# Mutating a nanobody against a Methanosarcina protein adenylyltransferase

The target was a protein adenylyltransferase from Methanosarcina, possibly a single domain of it: MQTAEEREELFRKISSFLKKYGATRVSIFGSYVRGEEKPESDIDVLVEFADRKSLLTLVNIELELSDYLGIKVDLLTEKSISPYLIDGIKKEAKVISE

The starting nanobody, numbered sequentially and not by an antibody scheme: QVQLQESGGGLVQAGGSLRLSCTVSGRTSDDRSMGWFRQAAGKGREFVAAMNWKSAISYHTDSVKGRFTISKDSAKNTMYLQMNSLKPEDTAVYYCAHRPNGRITRNEAEYDNWGQGTQVTVSS

The predicted pose of the binder on its target:
Amino acid sequence: MQTAEEREELFRKISSFLKKYGATRVSIFGSYVRGEEKPESDIDVLVEFADRKSLLTLVNIELELSDYLGIKVDLLTEKSISPYLIDGIKKEAKVISE
Amino acid sequence: QVQLQESGGGLVQAGGSLRLSCTVSGRTSDDRSMGWFRQAAGKGREFVAAMNWKSAISYHTDSVKGRFTISKDSAKNTMYLQMNSLKPEDTAVYYCAHRPNGRITRNEAEYDNWGQGTQVTVSS
């Protein structure tokens, strides 16, 4: 498991990266918020952009961020999340940049 | 070919500290990850820590969390393992390992290159 300092550094790198693509809000959810992550765990990121991004652009951003971190990133927007799941995700999410 | 050389092992009393180094030579890229594994006498090799080289994002196994810190010096192409608050159960041969993939993993079979190991002995 990562220390609190290691987790905060990871979150800082994620937010800095995504802000270069116009992210206006970045949140983390899932195992990385609960402190349950393993090195092979995906990191779940909820992102809002100022301008709409195409699906292809979102996939490219996700892959570039994953390659940079060495951790698989699941990059999600509110529109990409099932209506049945979004409320639970928002309750759990930790905002790391806005 | 990638070659790895560990150093910094030795004998230390419980509660003490050591810093291990792993110097990397040969053809490497920034799209790699590096790890530390250890093997106690009569046991299998177990994961200790790993890092993505480009970003320095790292992971430590639970038994060493808060006591061991993996780090790097990019200019020297060297990875370190700072080991504090050492316990007798930390006694093992410590190996550094290289993976030509930035994705961090605990699975030793995923690492392509290994050092010869350095002995760490923690006396009670």

All structures and binding effects here were computed rather than measured, so experiments might tell a different story.

## S55F

The first design replaced Ser55, in the nanobody's CDR2 loop, with phenylalanine. The serine had rested against target Tyr68 and hydrogen-bonded to the backbone of Tyr68 and Leu69.

Predicted binding was weaker, so the starting sequence remained the template, the design on which further mutations were made. No reliable pose emerged. Phenylalanine has no hydroxyl to offer a backbone, and its ring was probably too bulky here.

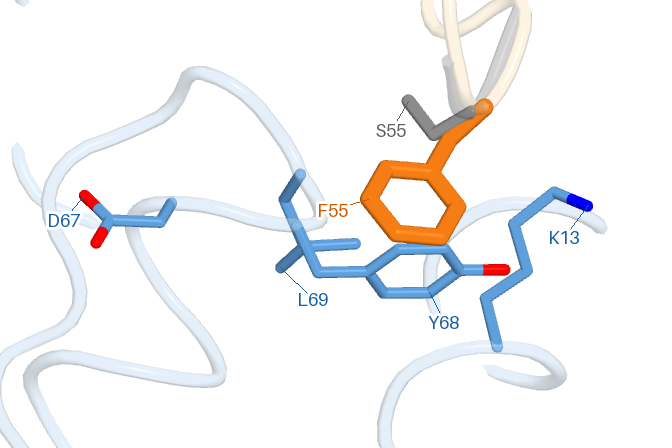
S55F overlaid on the earlier pose, with the old side chain gray, the new one orange, and target residues including Tyr68 and Leu69 blue. In every panel, a dashed line is a polar contact in that particular model; a bond that most other predictions lack is treated as absent in the text.

## Y59D

Further along CDR2, Tyr59 became aspartate. The tyrosine had touched target Met1 and Pro39 and hydrogen-bonded to the Met1 backbone.

This design ranked worse and could not be placed with confidence. A short, charged side chain was presumably a poor substitute for a ring lying against methionine and proline.

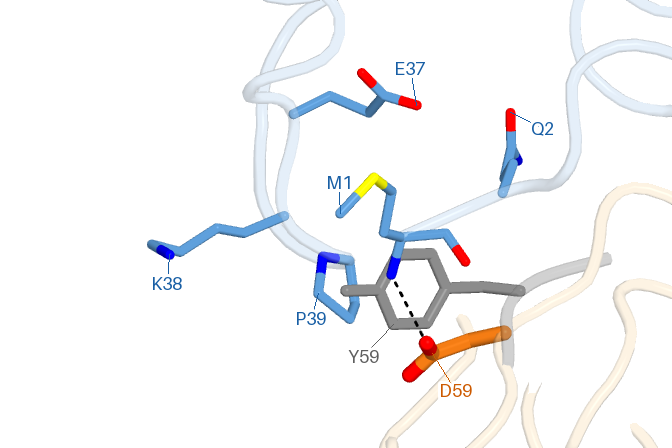
Y59D with target Met1, Gln2, Lys38 and Pro39.

## I104S

In CDR3, Ile104 was changed to serine. Its side chain had leaned on target Pro39, while its backbone hydrogen-bonded to that of target Gly70.

The calculation disfavored the mutation and gave no dependable structure. Serine could in principle keep a backbone bond, so the likelier cost was the loss of nonpolar bulk.

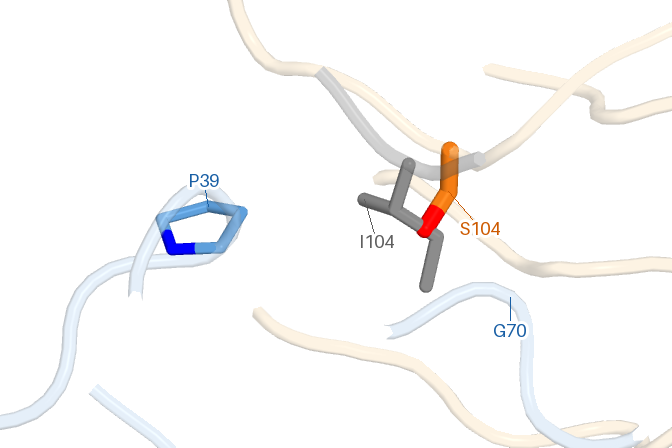
I104S laid onto the earlier pose, beside target Pro39 and Gly70.

## N52I

Back in CDR2, isoleucine took the place of Asn52, which had sat against target Leu69 and Gly70.

Predicted affinity decreased, and the template stayed as it was. The pose was too uncertain to show why, though a branched side chain unable to hydrogen-bond may have suited this stretch of target backbone poorly.

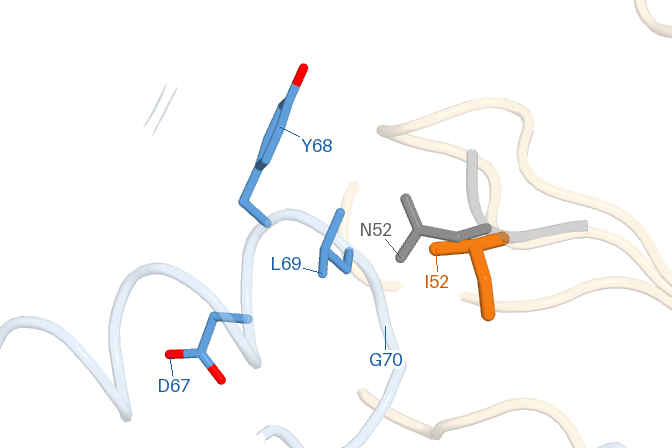
N52I with target Asp67, Tyr68, Leu69 and Gly70.

## Y59F

This mutation removed just the hydroxyl from the nanobody's Tyr59, the residue that had bonded to the target's Met1 backbone and touched Met1 and Pro39.

Predicted binding was far stronger, and the design became the template. Phe59 gave up the hydrogen bond but nestled among target Met1, Gln2, Tyr32, Lys38, Pro39 and Ile71. Nearby, binder Ile57 reached target Ile71, and binder His60 added a Gln2 contact and another bond to the Met1 backbone, although binder Lys65 left Met1. Burying a hydroxyl is costly unless it is well paired, so removing it probably let the ring settle more snugly.

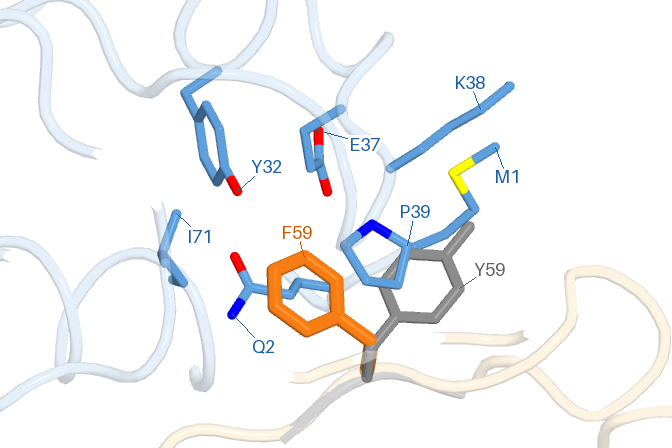
Y59F among target Met1, Gln2, Tyr32, Lys38, Pro39 and Ile71.

## I57Y

With Phe59 in place, CDR2 Ile57 was mutated to tyrosine. It had been touching Leu10 and Lys13 on a target helix, along with Ile71.

The design ranked far worse and yielded no trustworthy pose. A long, rigid ring may not have fitted a space that accommodated isoleucine.

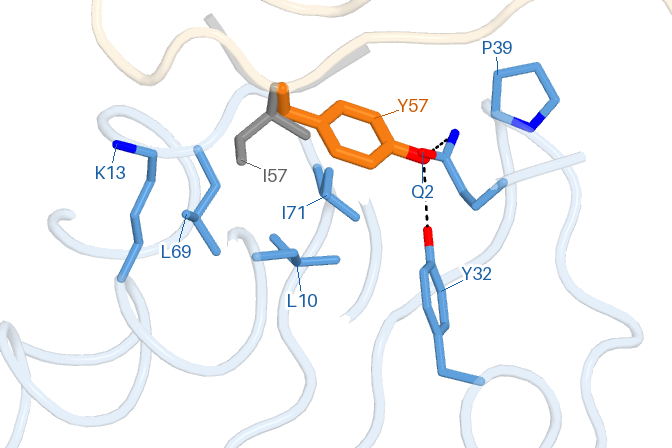
I57Y with target residues including Leu10, Lys13 and Ile71.

## K54R/F59Y/P100A

Three binder mutations came together here. Lys54, a CDR2 residue lying on target Tyr68, became arginine; Phe59, in its pocket around target Tyr32 and Pro39, returned to tyrosine; and CDR3 Pro100, which had no steady target contact, became alanine.

The combination was strongly disfavored by the calculation. Arg54 still met Tyr68 and Ala100 stayed out of contact, but Tyr59 kept only Pro39. Target Met1 also lost its bonds to binder His60 and its contact with binder Asp62. The restored hydroxyl was the natural suspect, given the single mutation at 59, though the other two may have contributed.

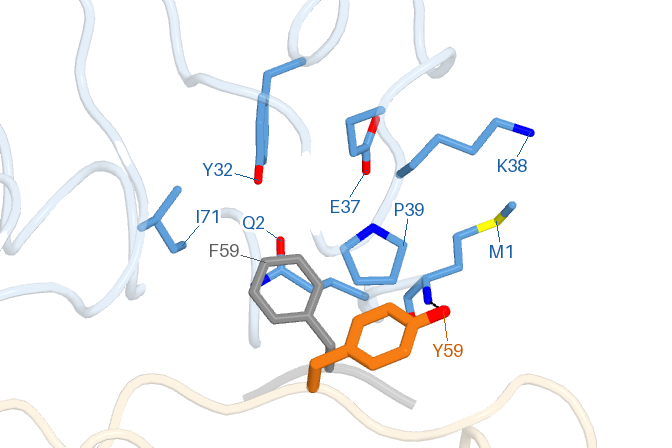
F59Y with target Met1, Tyr32, Pro39 and their neighbors.

## N52W

Binder Asn52, beside target Leu69 and Gly70, was enlarged to tryptophan.

Predicted affinity was about the same, and the mutation was not kept. Trp52 held both contacts and added hydrogen bonding to the backbone of target Asp67 and Tyr68. However, binder Ile104 lost its bond to Gly70, and binder His60 lost its Gln2 contact and one bond to Met1. The gains and losses may simply have cancelled.

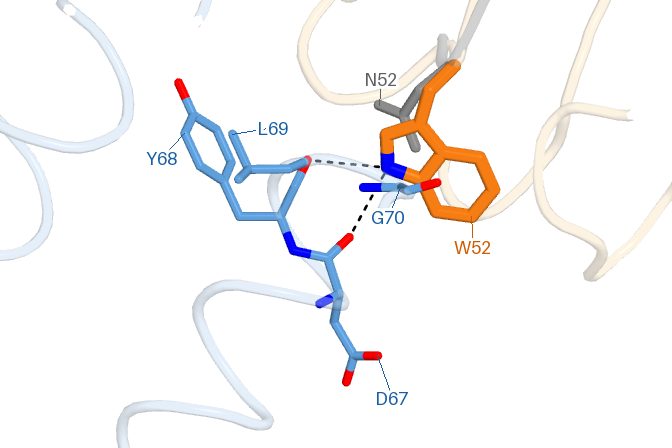
N52W alongside the target segment from Asp67 to Gly70.

## I104D

Aspartate was put in place of binder Ile104, the neighbor of target Pro39 and backbone partner of Gly70.

This was expected to hurt badly, and no convincing complex was found. Beyond removing nonpolar surface, it probably brought a negative charge into a partly buried spot not far from target Glu40.

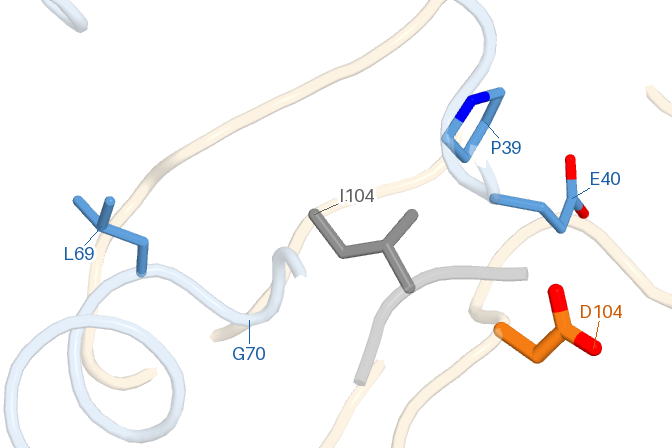
I104D superimposed on the earlier pose, with target Pro39, Glu40, Leu69 and Gly70.

## F59W

Binder Phe59 became tryptophan. The phenyl ring had contacted target Met1, Gln2, Tyr32, Lys38, Pro39 and Ile71.

Predicted binding was much weaker. Trp59 retained most of those neighbors but exchanged Ile71 for Glu37, while binder Ile57 and His60 lost the contacts they had gained with Phe59. The larger ring seemed to sit differently and disturb the residues around it.

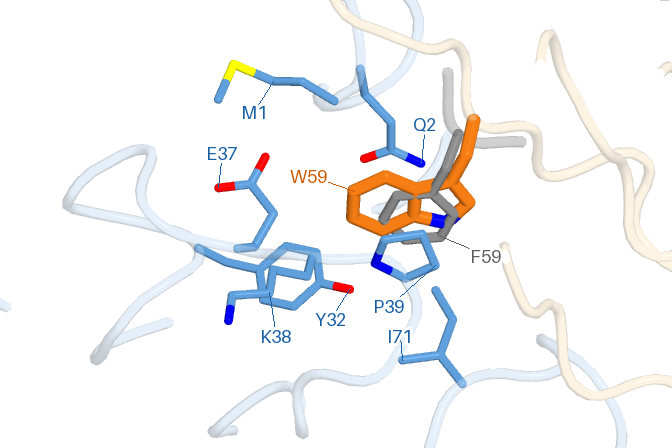
F59W with target residues including Tyr32, Glu37, Pro39 and Ile71.

## N52D/S58T/I104V

In CDR2, Asn52 became aspartate and Ser58 became threonine, while CDR3 Ile104 became valine. On the target, Asn52 had touched Leu69 and Gly70, the Ser58 backbone had bonded to Gln2, and Ile104 had engaged Pro39 and Gly70.

Together they ranked worse than the template. Asp52 only grazed its neighbors, Thr58 bonded to the Met1 backbone instead, and Val104 kept Pro39 without the Gly70 bond. Binder Arg32 and Lys54 formed salt bridges with target Asp67, but Lys54 and Ser55 let go of target Tyr68. The new charge pairs apparently did not make up for the losses, and no one mutation could be blamed.

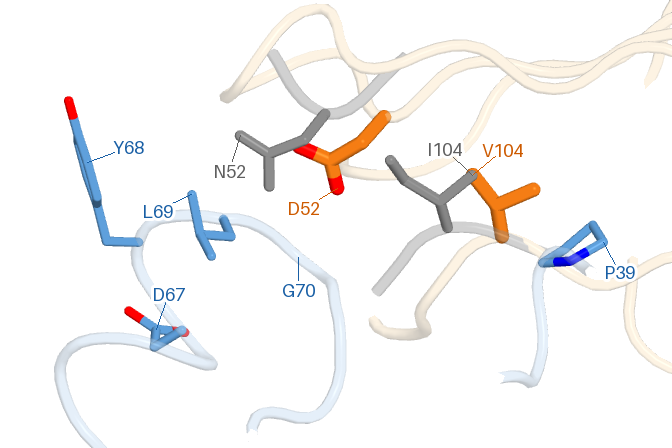
N52D and I104V with target Pro39 and Asp67 through Gly70.

## D31N/F59Y/R106S

CDR1 Asp31, with no lasting target contact, became asparagine, the pocket residue Phe59 became tyrosine, and CDR3 Arg106 became serine. The arginine had lain against target Lys38 and Pro39, close to the lysine's like charge, and made a salt bridge and a backbone hydrogen bond with Glu40.

Predicted affinity decreased sharply. Asn31 made no steady contact, Ser106 hydrogen-bonded to Glu40 without the salt bridge, and Tyr59 missed target Tyr32 and Ile71. Binder Lys54 and His60 lost contacts too. Any relief of repulsion was probably outweighed by the hydroxyl, the missing arginine, or both.

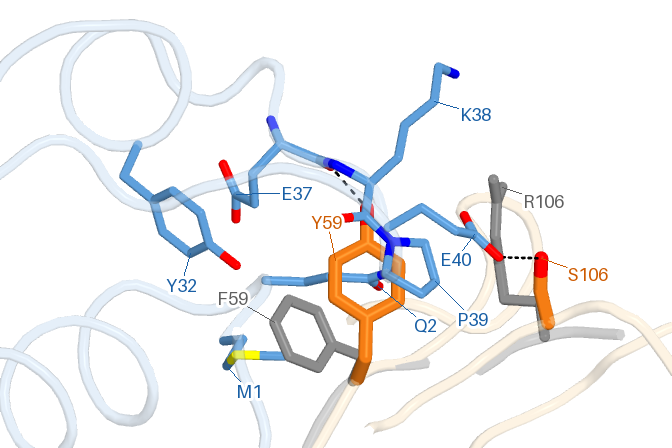
F59Y and R106S with target residues including Tyr32, Lys38, Pro39 and Glu40.

## D31N/K54R/I104M

This design changed binder Asp31 to asparagine, Lys54 to arginine and Ile104 to methionine. Asp31 had lacked a steady partner, Lys54 had rested on target Tyr68, and Ile104 had met target Pro39 and Gly70.

The calculation favored the trio, and all three joined Y59F in the template. Arg54 hydrogen-bonded to the target's Asp67 backbone, Met104 kept the Gly70 bond and lay against Ile71, and Asn31 still had no partner. Binder Phe59 added target Glu37, while binder Ile57 and His60 shed some contacts. Flexible, nonpolar methionine and far-reaching arginine were both plausible contributors, but their effects were not separated.

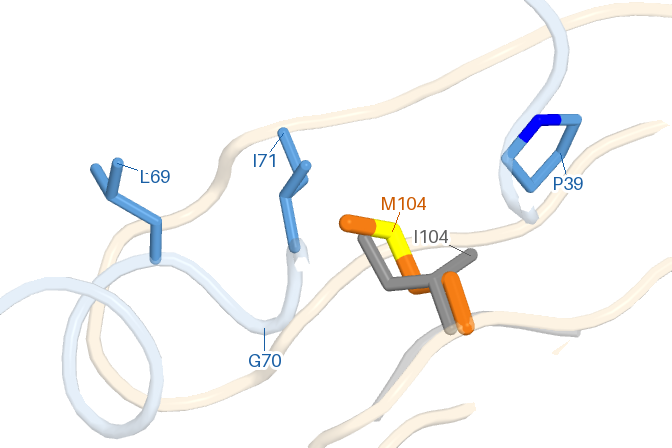
I104M with target Pro39, Leu69, Gly70 and Ile71.

## N52W with D31N/K54R/Y59F/I104M

Tryptophan was tried again at binder position 52, where asparagine still touched target Leu69 and Gly70.

Predicted binding was stronger, and this design became the template. Trp52 again kept those contacts and bonded to the backbone of target Asp67 and Tyr68. Binder Ser55 gained packing against Leu69, and binder Thr105 against target Glu40, although Met104 lost its hold on Gly70 and Ile71. An indole offers both a broad face and a hydrogen-bond donor, which probably suited this helix end. The earlier tie might have reflected the loss of His60 contacts that this background already lacked.

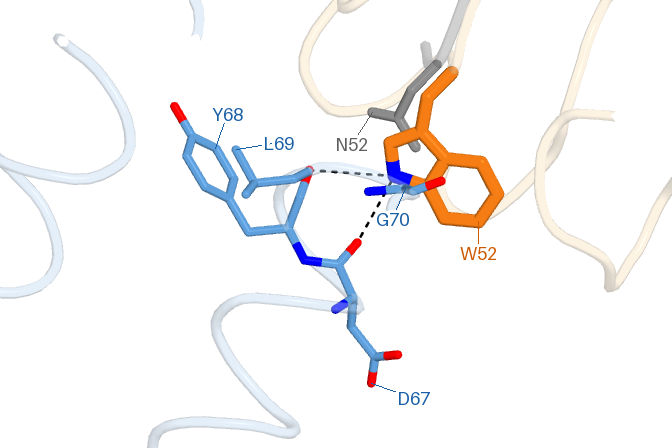
N52W next to target Asp67, Tyr68, Leu69 and Gly70.

## S55M

Methionine replaced binder Ser55, which had been tucked against target Tyr68 and Leu69 and bonded to their backbone.

The design ranked far worse, with no reliable placement. Like phenylalanine, methionine added bulk and removed the hydroxyl, suggesting that even a flexible side chain could not stand in for a small polar one.

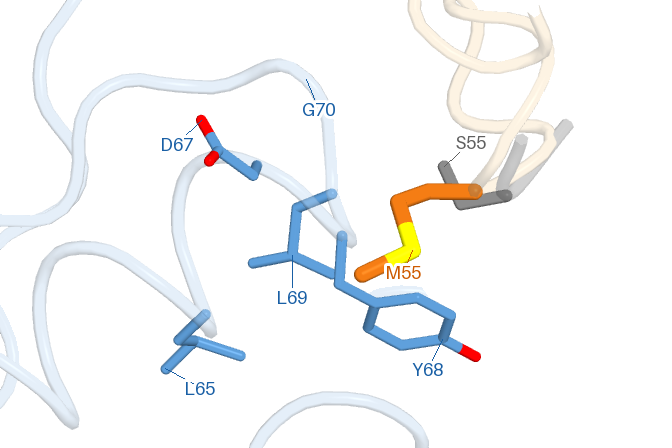
S55M overlaid on the earlier pose, near target Leu65, Tyr68 and Leu69.

## I57A

Binder Ile57 was trimmed to alanine. In the template it had touched target Leu10, Lys13 and, once again, Ile71.

The mutation was expected to hurt considerably, and the pose was uncertain. Alanine probably left a gap. Taken with the tyrosine result, this pointed to a need for a medium-sized nonpolar side chain.

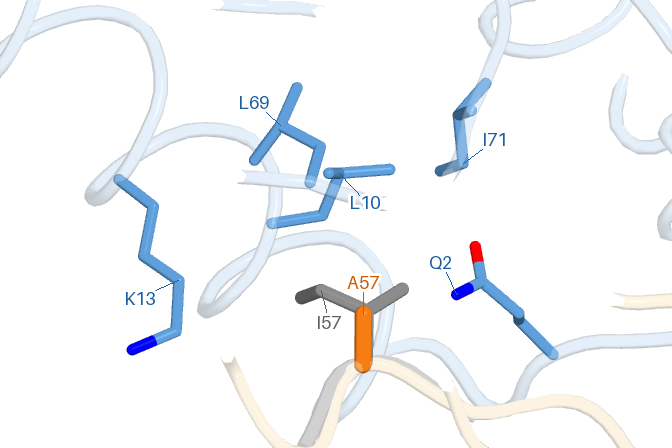
I57A laid onto the earlier pose, with target residues including Leu10, Lys13 and Ile71.

## D31N/N52W/K54R/Y59F/I104M

The best design carried these five mutations, ranked far better than the start and had a confidently predicted interface.

Its sequence was: QVQLQESGGGLVQAGGSLRLSCTVSGRTSDNRSMGWFRQAAGKGREFVAAMWWRSAISFHTDSVKGRFTISKDSAKNTMYLQMNSLKPEDTAVYYCAHRPNGRMTRNEAEYDNWGQGTQVTVSS

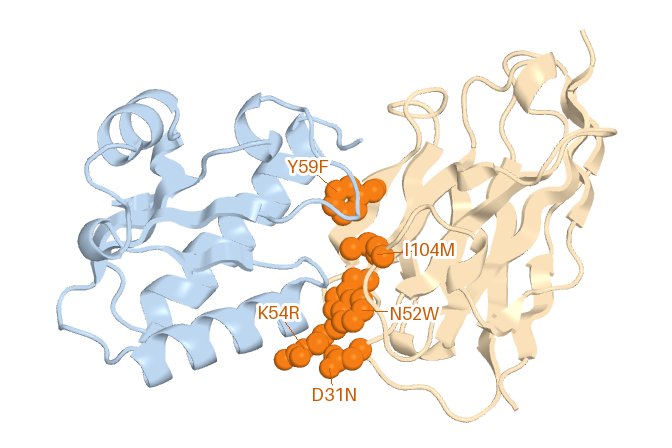
The whole final complex, with the target pale blue, the binder pale orange and the side chains that differ from the start as orange spheres.

So what did this target want from a binder? The predictions favored, most clearly, phenylalanine at binder position 59, set among the target's N-terminus, Tyr32, Pro39 and Ile71. Tyrosine, tryptophan and aspartate all fared worse there. Elsewhere in CDR2, they favored isoleucine at 57 against target Leu10 and Lys13, and a small hydrogen-bonding serine at 55 against the backbone of Tyr68 and Leu69. Tryptophan at 52 was expected to help at that same helix end, but in only one of two backgrounds.

In CDR3, the favored designs had isoleucine or methionine at 104, although Met104 ended with no steady contact, so packing did not fully explain that preference. They also kept Thr105 and Arg106 on target Glu40, and framework His60 on target Met1 and Glu6, though none of these three was mutated alone.

The calculations argued against bulky nonpolar residues at 55, a much larger or smaller residue at 57, isoleucine at 52, and serine or aspartate at 104. Across these designs, a close fit appeared to matter more to predicted binding than an extra hydrogen bond or salt bridge.